# Reading the interface between a four-helix minibinder and a BrnT family toxin

## The site and the starting design

The most distinctive residue of this site is a proline in a loop of the target, flanked by an aspartate and a leucine. Residues from three of the binder's helices meet on it, and nearby lie several phenylalanines and a strand carrying both hydrophobic and charged side chains. The target is a BrnT family toxin from Pseudomonadota, and the binder is a 94-residue minibinder. Structures and outcomes alike were computed: "better" and "worse" reflect the predicted quality of the interface, not a measured affinity, and whether any of these designs really binds is unknown.

Target sequence: MDVRYELNGLSFVWDARKASINPLRHDGITFEQAATVFFDPLFRLVDASRHDEARDAVIGYDATARLLFVVHIERSDEVIRLISARRATQEERRTHEHS

Starting binder sequence: NKKKILESLLQYFLSPLKGSGLGSPLKRIYEKYLSLADDDDDDDDDDELYEKFFNELAKIFVDFLKKNGVSEDRIEFHKKLMRIAYKNIVRELQ

A model of the two together, with the target as the first chain:
């Protein structure tokens, strides 16, 4: 079941079951928190495609200053689908902070 | 309510620019357009008012990104986000 979430003008959508599982698997990180990463003006874009599925990710700071890796799909100019969110790894943080 | 729309458009830019020192310039543009909105009694021109306002704020944000070395593909993604926010704010609050 899709959940819609509005944040400061942006529209997000996600699968309710994935949203309930994500904090259990990823350090308590919710999709509401992941959405705030899209307001980090300095986020970086990463290709997150798997097998034959095209996906993108953003690496950036959430509203509580945690560096997150947020997988998403943007299919139109109207909504952003969130797929998963986790803390950036130590290597990803090192790359983000020194690039 | 024109004021709520202008405030919401402003807030879209204030959040990512917190701490940048750009808050005062953005708010001055808001005050200019709020004054123009109070003098305009033709509802057909409201979309033009919002678009001009948003474009002025967007220019400041894009200039900030460029000064911080943000690549063109990241800037284009920000512009996509701006378009989403503009449509949602103007459609939802009119």
């Amino acid at each position: 079941m899709d959940v819609r979430y509005e944040l400061n003008g942006l529209s997000f959508v996600w699968d309710a079951r994935k949203a309930s599982i994500n904090p259990l698997r990823h350090d308590g990180i919710t999709f509401e928190q992941a959405a705030t990463v899209f307001f980090d003006p300095l986020f970086r874009l990463v290709d997150a495609s798997r097998h034959d599925e095209a996906r993108d990710a953003v690496i950036g700071y959430d509203a509580t200053a945690r560096l997150l890796f947020v997988v998403h799909i943007e299919r139109s100019d109207e909504v952003i689908r969130l797929i998963s969110a986790r803390r950036a790894t130590q290597e990803e943080r090192r790359t983000h902070e020194h690039s | 309510n024109k004021k709520k729309i202008l405030e919401s458009l402003l807030q879209y830019f204030l959040s990512p620019l917190k701490g940048s020192g750009l808050g005062s310039p953005l708010k001055r543009i808001y005050e200019k357009y709020l004054s123009l909105a109070d003098d305009d009694d033709d509802d057909d021109d409201d979309d033009e008012l919002y678009e001009k306002f948003f474009n002025e704020l967007a220019k400041i944000f894009v200039d900030f990104l460029k000064k911080n070395g943000v690549s063109e593909d990241r800037i284009e993604f920000h512009k996509k986000l701006m378009r989403i926010a503009y449509k949602n704010i103007v459609r939802e609050l009119q």

The proline is P41 of the target. In the starting model, the binder's P16 (helix 1), F61, F64 and L65 (helix 3) and H78 (helix 4) all touched it. Helix 4 did most of the remaining work. Its F77 and L81 covered the target's F38 and F43, I84 lay against L10, and N88 hydrogen-bonded to the backbone of G9 and to S11. On helix 1, Y12 covered L10 and F39.

Each design below was compared with the working design, meaning the best one so far. Substitutions were carried forward only when they improved on it.

## Helix 4 along G9, F43 and the strands

The first design carried A85M. A85 sits on helix 4, where its small side chain touched the target's G9. A85M was predicted to behave as a badly compromised binder, so alanine stayed. The model gave no reliable placement for M85, and so no trustworthy new contacts. Methionine is much larger than alanine, and this version of the interface may have had no room for it beside G9.

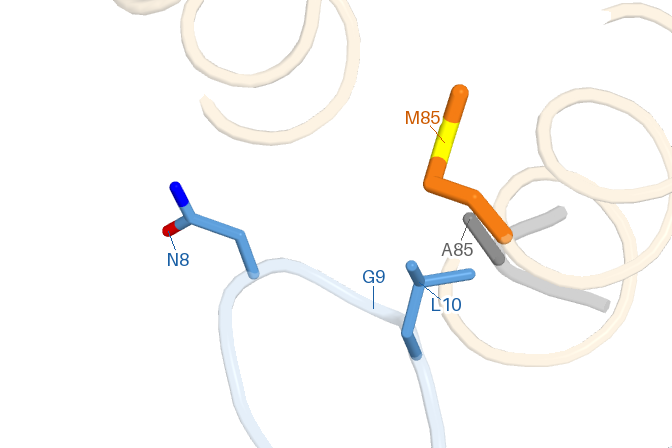
Close-up of A85M near target residues N8, G9 and L10, with the old side chain in gray, the new one in orange and the target's residues in blue. These views use one predicted model apiece and draw its polar contacts as dashes; the text counts only contacts that most of the models share.

The next design carried F77I. F77, also on helix 4, touched F38, F43, L45 and E74 of the target. For binding to the target, F77I was predicted to be inconsequential, and the working design did not change. I77 kept F43 and L45 but lost F38 and E74. Nearby, the binder's R74 gave up its hydrogen bond to the F43 backbone and its contact with L45, and K80 no longer lay against E74, while K87 gained a salt bridge with E78. Isoleucine is still hydrophobic, which may be why the smaller footprint cost so little.

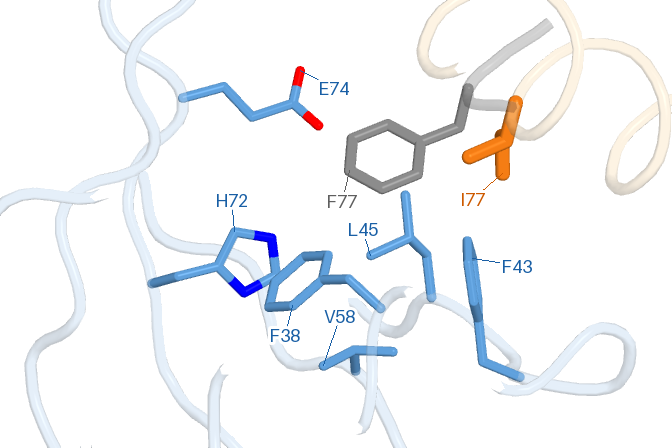
Close-up of F77I with target residues F38, F43, L45, V58, H72 and E74.

I84M came next. I84 lies further along helix 4, where it touched L10, D77 and E78 of the target. The computed flag on I84M was a possible affinity gain, a clear one, and M84 entered the working design. M84 kept all three contacts and added V79 and I80. The likely reason is reach: methionine is longer than isoleucine and equally at home against hydrophobic neighbors such as these.

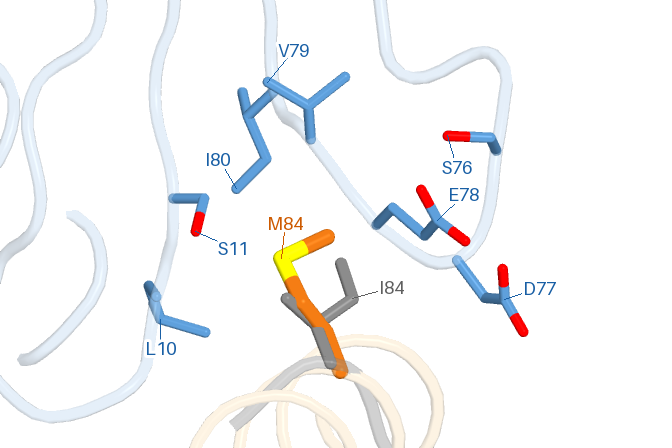
Close-up of I84M with target residues L10, S11, S76, D77, E78, V79 and I80.

## Helix 1 over F39, and helix 4 beside R44

Attention moved to helix 1 with Y12T. The aromatic ring of Y12 covered the target's L10 and F39. Y12T was predicted to behave as a severely compromised binder, and tyrosine was retained. T12 had no dependable modelled position, so its contacts cannot be described. Threonine is small and has no ring, so it probably could not replace the hydrophobic cover over L10 and F39.

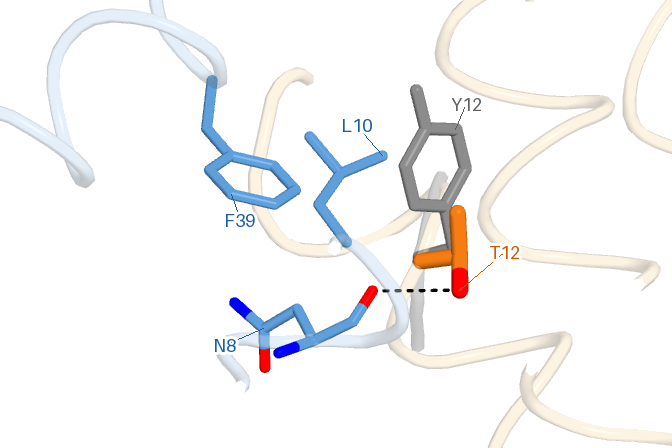
Close-up of Y12T with target residues N8, L10 and F39.

R74V followed. R74, on helix 4, hydrogen-bonded to the backbone of the target's L42 and F43 and touched L45, but it also sat close to R44, a residue of the same charge. For binding to the target, R74V was predicted to be clearly beneficial, and V74 joined M84 in the working design. V74 gave up the hydrogen bonds and rested against F43 and L45. The gain may reflect both the removal of a positive charge from beside R44 and a better match to two hydrophobic residues.

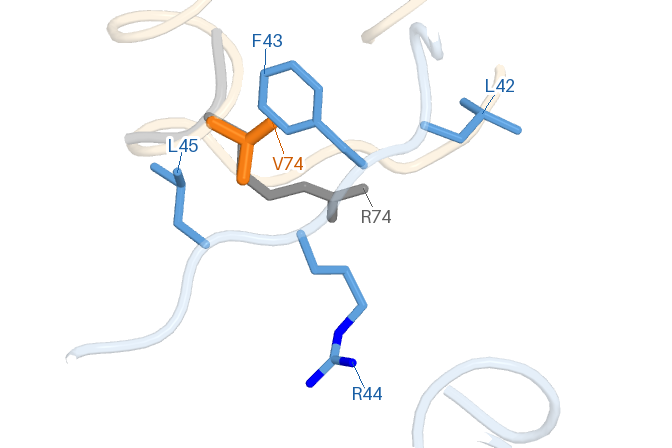
Close-up of R74V with target residues L42, F43, R44 and L45.

## The loop around P41

H78, on helix 4, touched P41 and F43 of the target, and its side chain hydrogen-bonded to the backbone of P41. The first substitution tried there was H78Y. The prediction flagged it as a possible affinity loss, and a large one, so histidine stayed. Y78 still touched P41 and F43, but its hydrogen bond now went to the backbone of D40. Elsewhere, the binder's E92 was no longer close to the target's E6. Since the hydrophobic contacts survived, the lost bond to P41 is the likeliest cause.

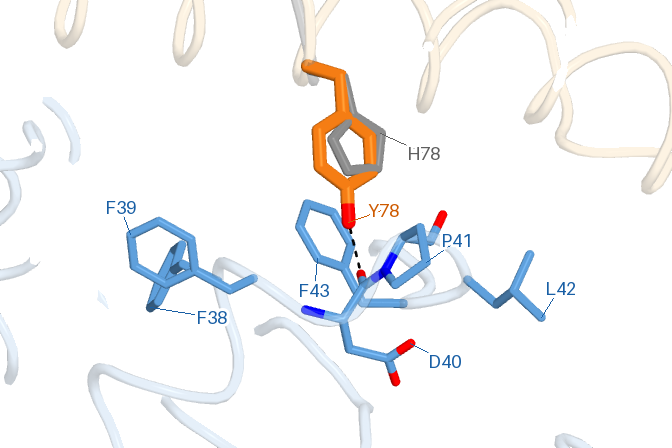
Close-up of H78Y with target residues F38, F39, D40, P41, L42 and F43.

The next design paired F61G with E92R. F61, on helix 3, touched P41; E92, near the end of helix 4, sat close to the target's E6, two negative charges side by side. Together, F61G and E92R were predicted to behave as a compromised binder, and neither was kept. G61 made no lasting contact with the target. R92 formed a salt bridge with E6, while the binder's R91 lost its own with E78. The new charge pair evidently did not rescue the design, but the pairing cannot show how much each substitution contributed.

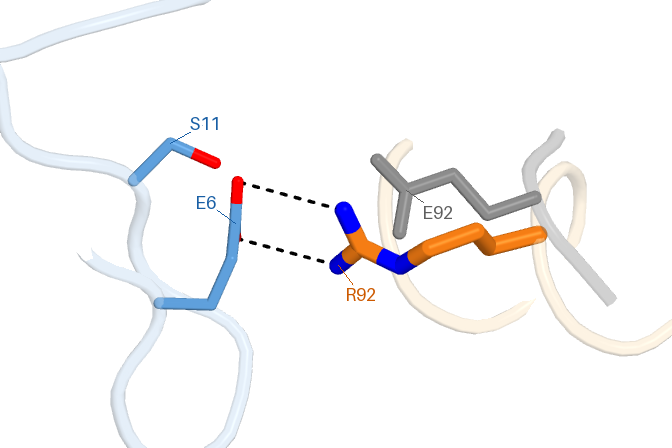
Close-up of E92R with target residues E6 and S11.

Position 78 was then revisited with H78F, which keeps an aromatic ring but cannot make a side-chain hydrogen bond. For binding to the target, H78F was predicted to be strongly harmful, and H78 remained. No confident placement emerged for F78. The result fits the idea that a ring alone does not replace the histidine's bond to the P41 backbone.

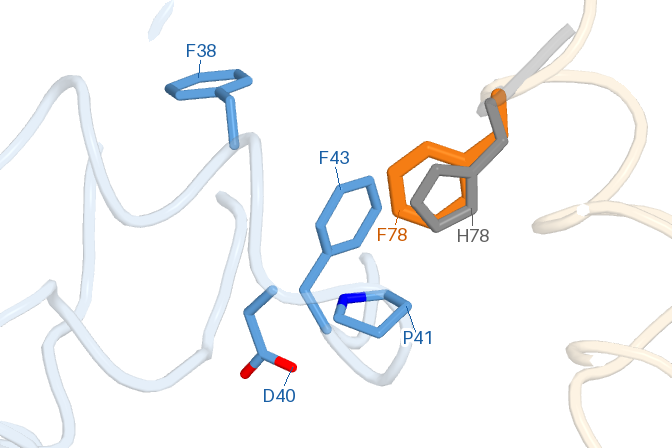
Close-up of H78F, laid onto the earlier design's pose, with target residues F38, D40, P41 and F43.

H78V put a small, branched hydrophobic side chain at the same place, again giving up the histidine's hydrogen bond to P41. The computed flag on H78V was a possible affinity loss, again large, and the working design stood. V78 could not be placed with confidence. Valine is nonpolar, so the missing hydrogen bond is again the simplest explanation.

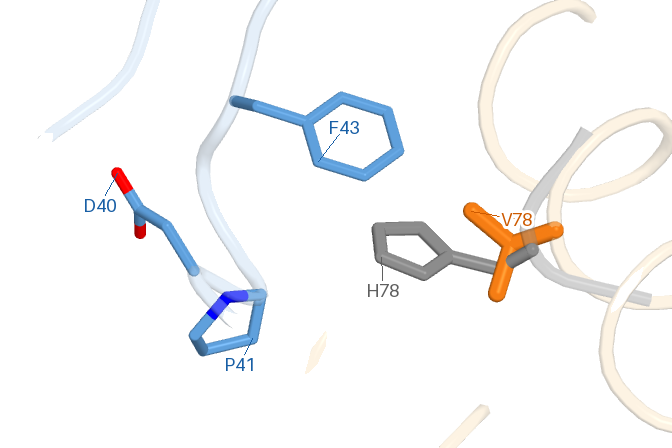
Close-up of H78V, laid onto the earlier design's pose, with target residues D40, P41 and F43.

H78L offered a larger hydrophobic side chain against P41 and F43, also without hydrogen-bonding ability. H78L was predicted to behave as a severely compromised binder, and it was dropped. The modelled position of L78 was too uncertain to interpret. Extra hydrophobic bulk apparently did not make up for the lost polar contact.

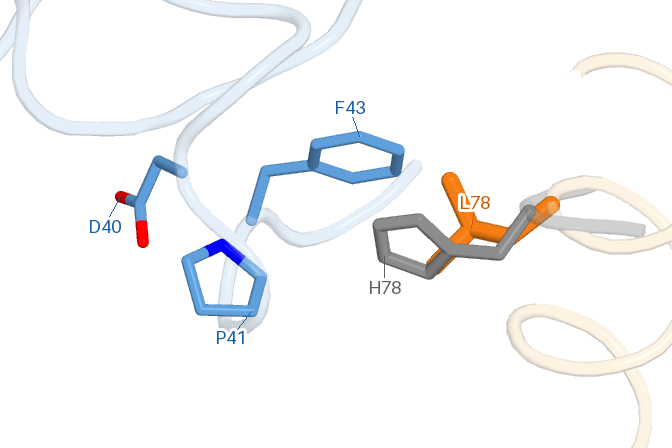
Close-up of H78L, laid onto the earlier design's pose, with target residues D40, P41 and F43.

Helix 3 returned with a double substitution, F64G and L65F. Both original residues touched P41, so the pair removed one large side chain and enlarged its neighbor. For binding to the target, F64G with L65F was predicted to be strongly harmful, and the working design kept F64 and L65. F65 still touched P41, but G64 made no stable contact. The binder's F61 also came away from P41, N68 from L42, and the backbone hydrogen bond from Q11 to N8 disappeared; a new salt bridge between R83 and D77 did not compensate. Moving aromatic bulk from 64 to 65 seems not to have preserved the cover over P41, though the two effects cannot be separated.

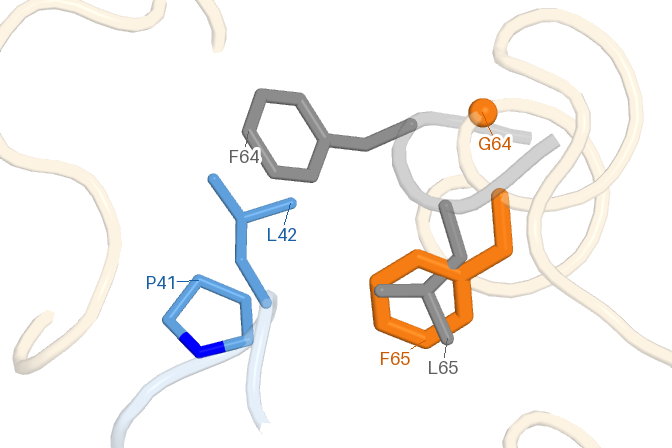
Close-up of L65F and F64G with target residues P41 and L42.

## The F38, F43 and L45 surface, and the edge near E6

F77W tested a larger ring on helix 4. In the working design, F77 touched F38, F43, L45, H72 and E74 of the target. The prediction flagged F77W as a possible affinity loss, and a large one, so phenylalanine stayed. W77 kept every contact except F38. F77I had also lost F38 at little predicted cost, so that loss alone is a poor explanation; the bulk of tryptophan is a likelier one.

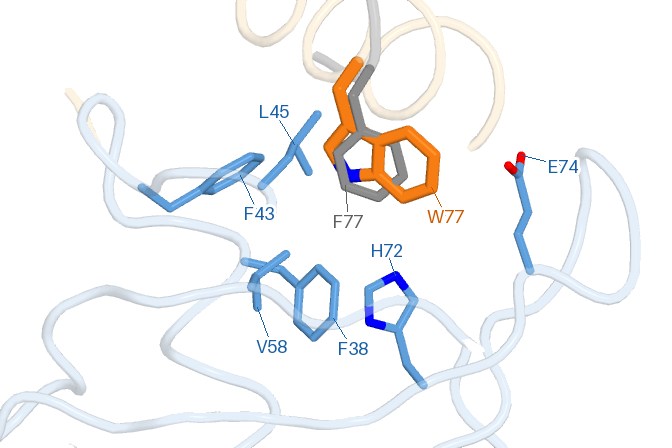
Close-up of F77W with target residues F38, F43, L45, V58, H72 and E74.

E92M replaced the glutamate beside the target's E6 with an uncharged side chain. E92M was predicted to behave as a binder equivalent to the working design, which therefore did not change. M92 made no lasting contact with the target. Removing the like charge brought no visible benefit, so any repulsion there was probably weak.

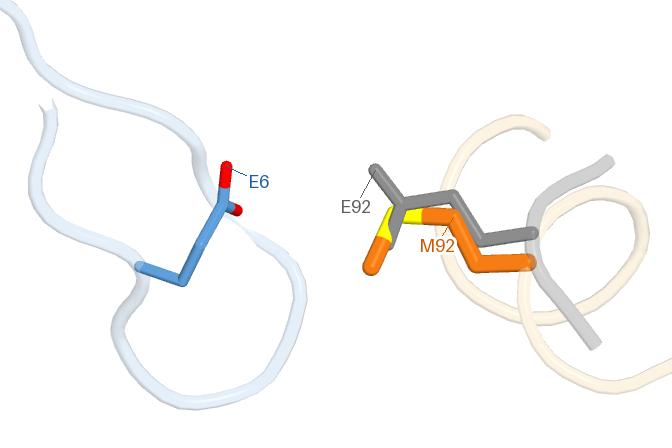
Close-up of E92M with target residue E6.

E92A removed the same charge and most of the side chain as well. For binding to the target, E92A was predicted to be inconsequential, and E92 stayed. A92, too, had no stable contact with the target. With both charge and length gone and little changed, this position appears to contribute little.

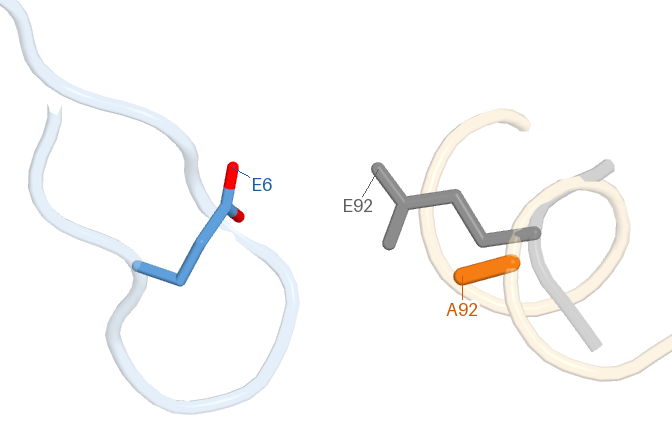
Close-up of E92A with target residue E6.

## Helix 1 between F39 and P41

The next design combined P16V with L36E. P16, on helix 1, touched F39 and P41 of the target; L36, on helix 2, had no steady contact with it. Together, P16V and L36E were flagged by the prediction as a possible affinity gain, a clear one, and both entered the working design. V16 kept F39 but let go of P41, and E36 still met nothing on the target. The binder's S15 gained a hydrogen bond to N8 and a contact with F39, while Q11 lost its backbone bond to N8 and R91 its salt bridge with E78. With gains and losses mixed, the contacts do not settle which substitution helped.

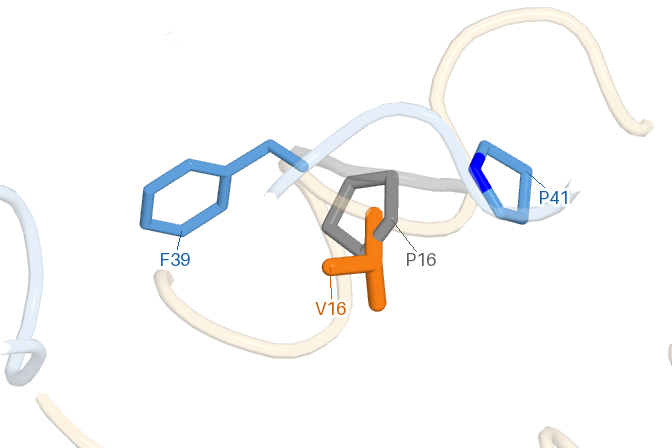
Close-up of P16V with target residues F39 and P41.

## Position 77 and its neighbors

F77Y was first tried together with A85M, against a working design in which F77 touched F38, F43, L45, H72 and E74, and A85 touched G9. F77Y with A85M was predicted to behave as a binder equivalent to the working design, and neither was adopted. Y77 kept F38, F43 and L45 and hydrogen-bonded to H72, and M85 now rested against G9. In exchange, S15 lost both its contacts with N8 and F39, and L81 lost F38. These changes may roughly have balanced.

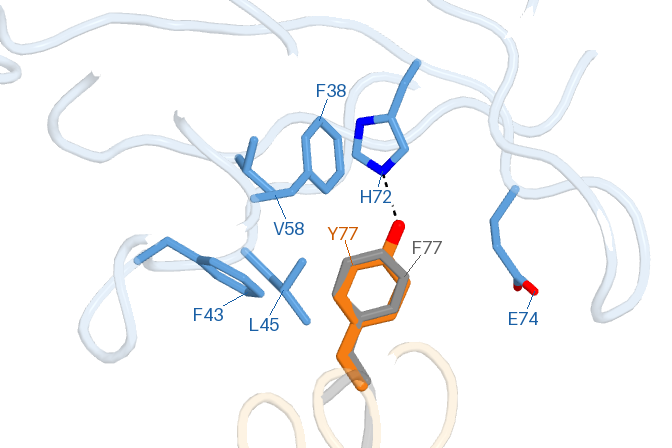
Close-up of F77Y with target residues F38, F43, L45, V58, H72 and E74.

F77Y was next paired with E92K, which places a positive charge near the target's E6. For binding to the target, this pair was predicted to be inconsequential, and the working design held. Y77 made the same contacts as before, K92 only grazed E6, and the binder's R91 regained a salt bridge with E78. Opposite charge at position 92 seemingly added little without a firm contact.

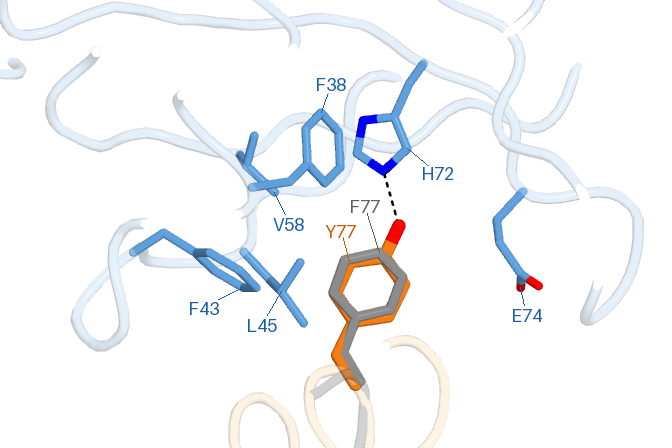
Close-up of F77Y with target residues F38, F43, L45, V58, H72 and E74.

F77Y was then tested alone. The computed flag was a possible no-op for affinity, and F77 remained. Y77 again held F38, F43 and L45 and hydrogen-bonded to H72, while the contact with E74 was gone. Tyrosine keeps the ring and adds a polar group, so the new bond may simply have offset what was lost.

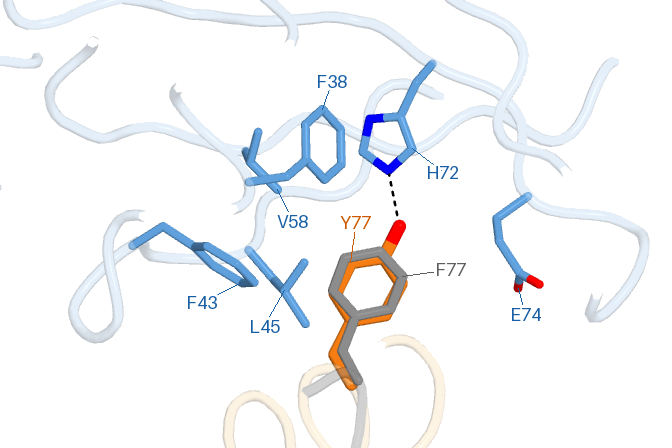
Close-up of F77Y with target residues F38, F43, L45, V58, H72 and E74.

V74M lengthened the side chain that touched F43 and L45. V74M was predicted to behave as a compromised binder, and valine stayed. M74 kept both contacts and added R44, but the binder's F77 lost F38 and H72, and L81 lost F38. The longer side chain may have gained its contact at its neighbors' expense.

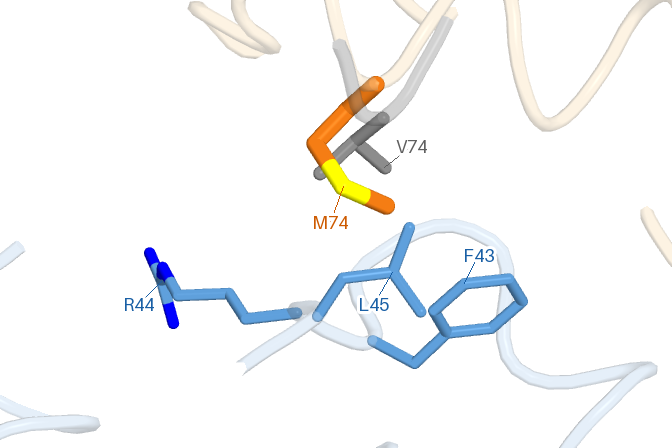
Close-up of V74M with target residues F43, R44 and L45.

## The best design

The best design overall was the one that combined P16V, L36E, R74V and I84M. It was predicted to be far better than the starting design, with a confident modelled interface.

Final binder sequence: NKKKILESLLQYFLSVLKGSGLGSPLKRIYEKYLSEADDDDDDDDDDELYEKFFNELAKIFVDFLKKNGVSEDVIEFHKKLMRMAYKNIVRELQ

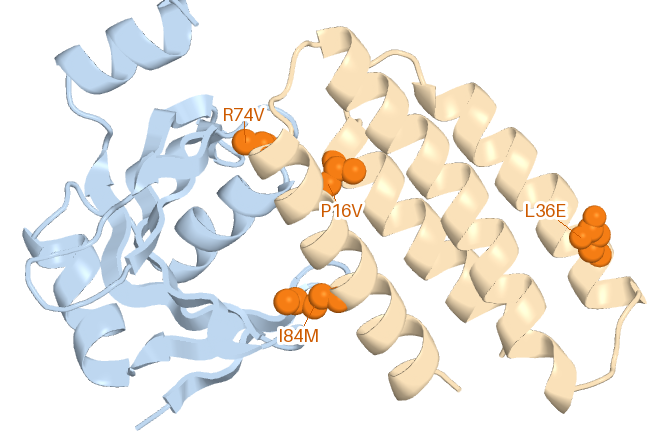
The whole final complex, with the target in pale blue, the binder in pale orange and the side chains that differ from the start as orange spheres.

## What this target wants from a binder

The predictions favor a binder that covers P41 and the hydrophobic surface around it while answering the loop's polar backbone. Position 78 gave the most consistent lesson. Histidine, which touched P41 and F43 and hydrogen-bonded to the P41 backbone, was favored over tyrosine, phenylalanine, valine and leucine, all with large predicted losses.

Around F38, F43 and L45, position 77 accepted phenylalanine, tyrosine or isoleucine about equally, but tryptophan is best avoided. Position 74 favored a compact hydrophobic residue: valine was predicted to beat both arginine, which sat beside R44, and the longer methionine. Position 84 favored methionine, which reached V79 and I80 as well as L10. At position 12, an aromatic residue over L10 and F39 looks important, though threonine was the only alternative tried.

Other positions call for caution. Alanine at 85 is the safer choice beside G9: methionine was strongly unfavorable in the starting design, yet tolerated later alongside F77Y. Keeping large hydrophobic residues at 61, 64 and 65 over P41 is sensible, but the glycines at 61 and 64 were tested only in combination with other changes. The benefit of P16V with L36E belongs to the pair. Position 92 offered little to gain: methionine and alanine changed almost nothing, and neither positively charged residue, each tested only in a pair, produced an improvement.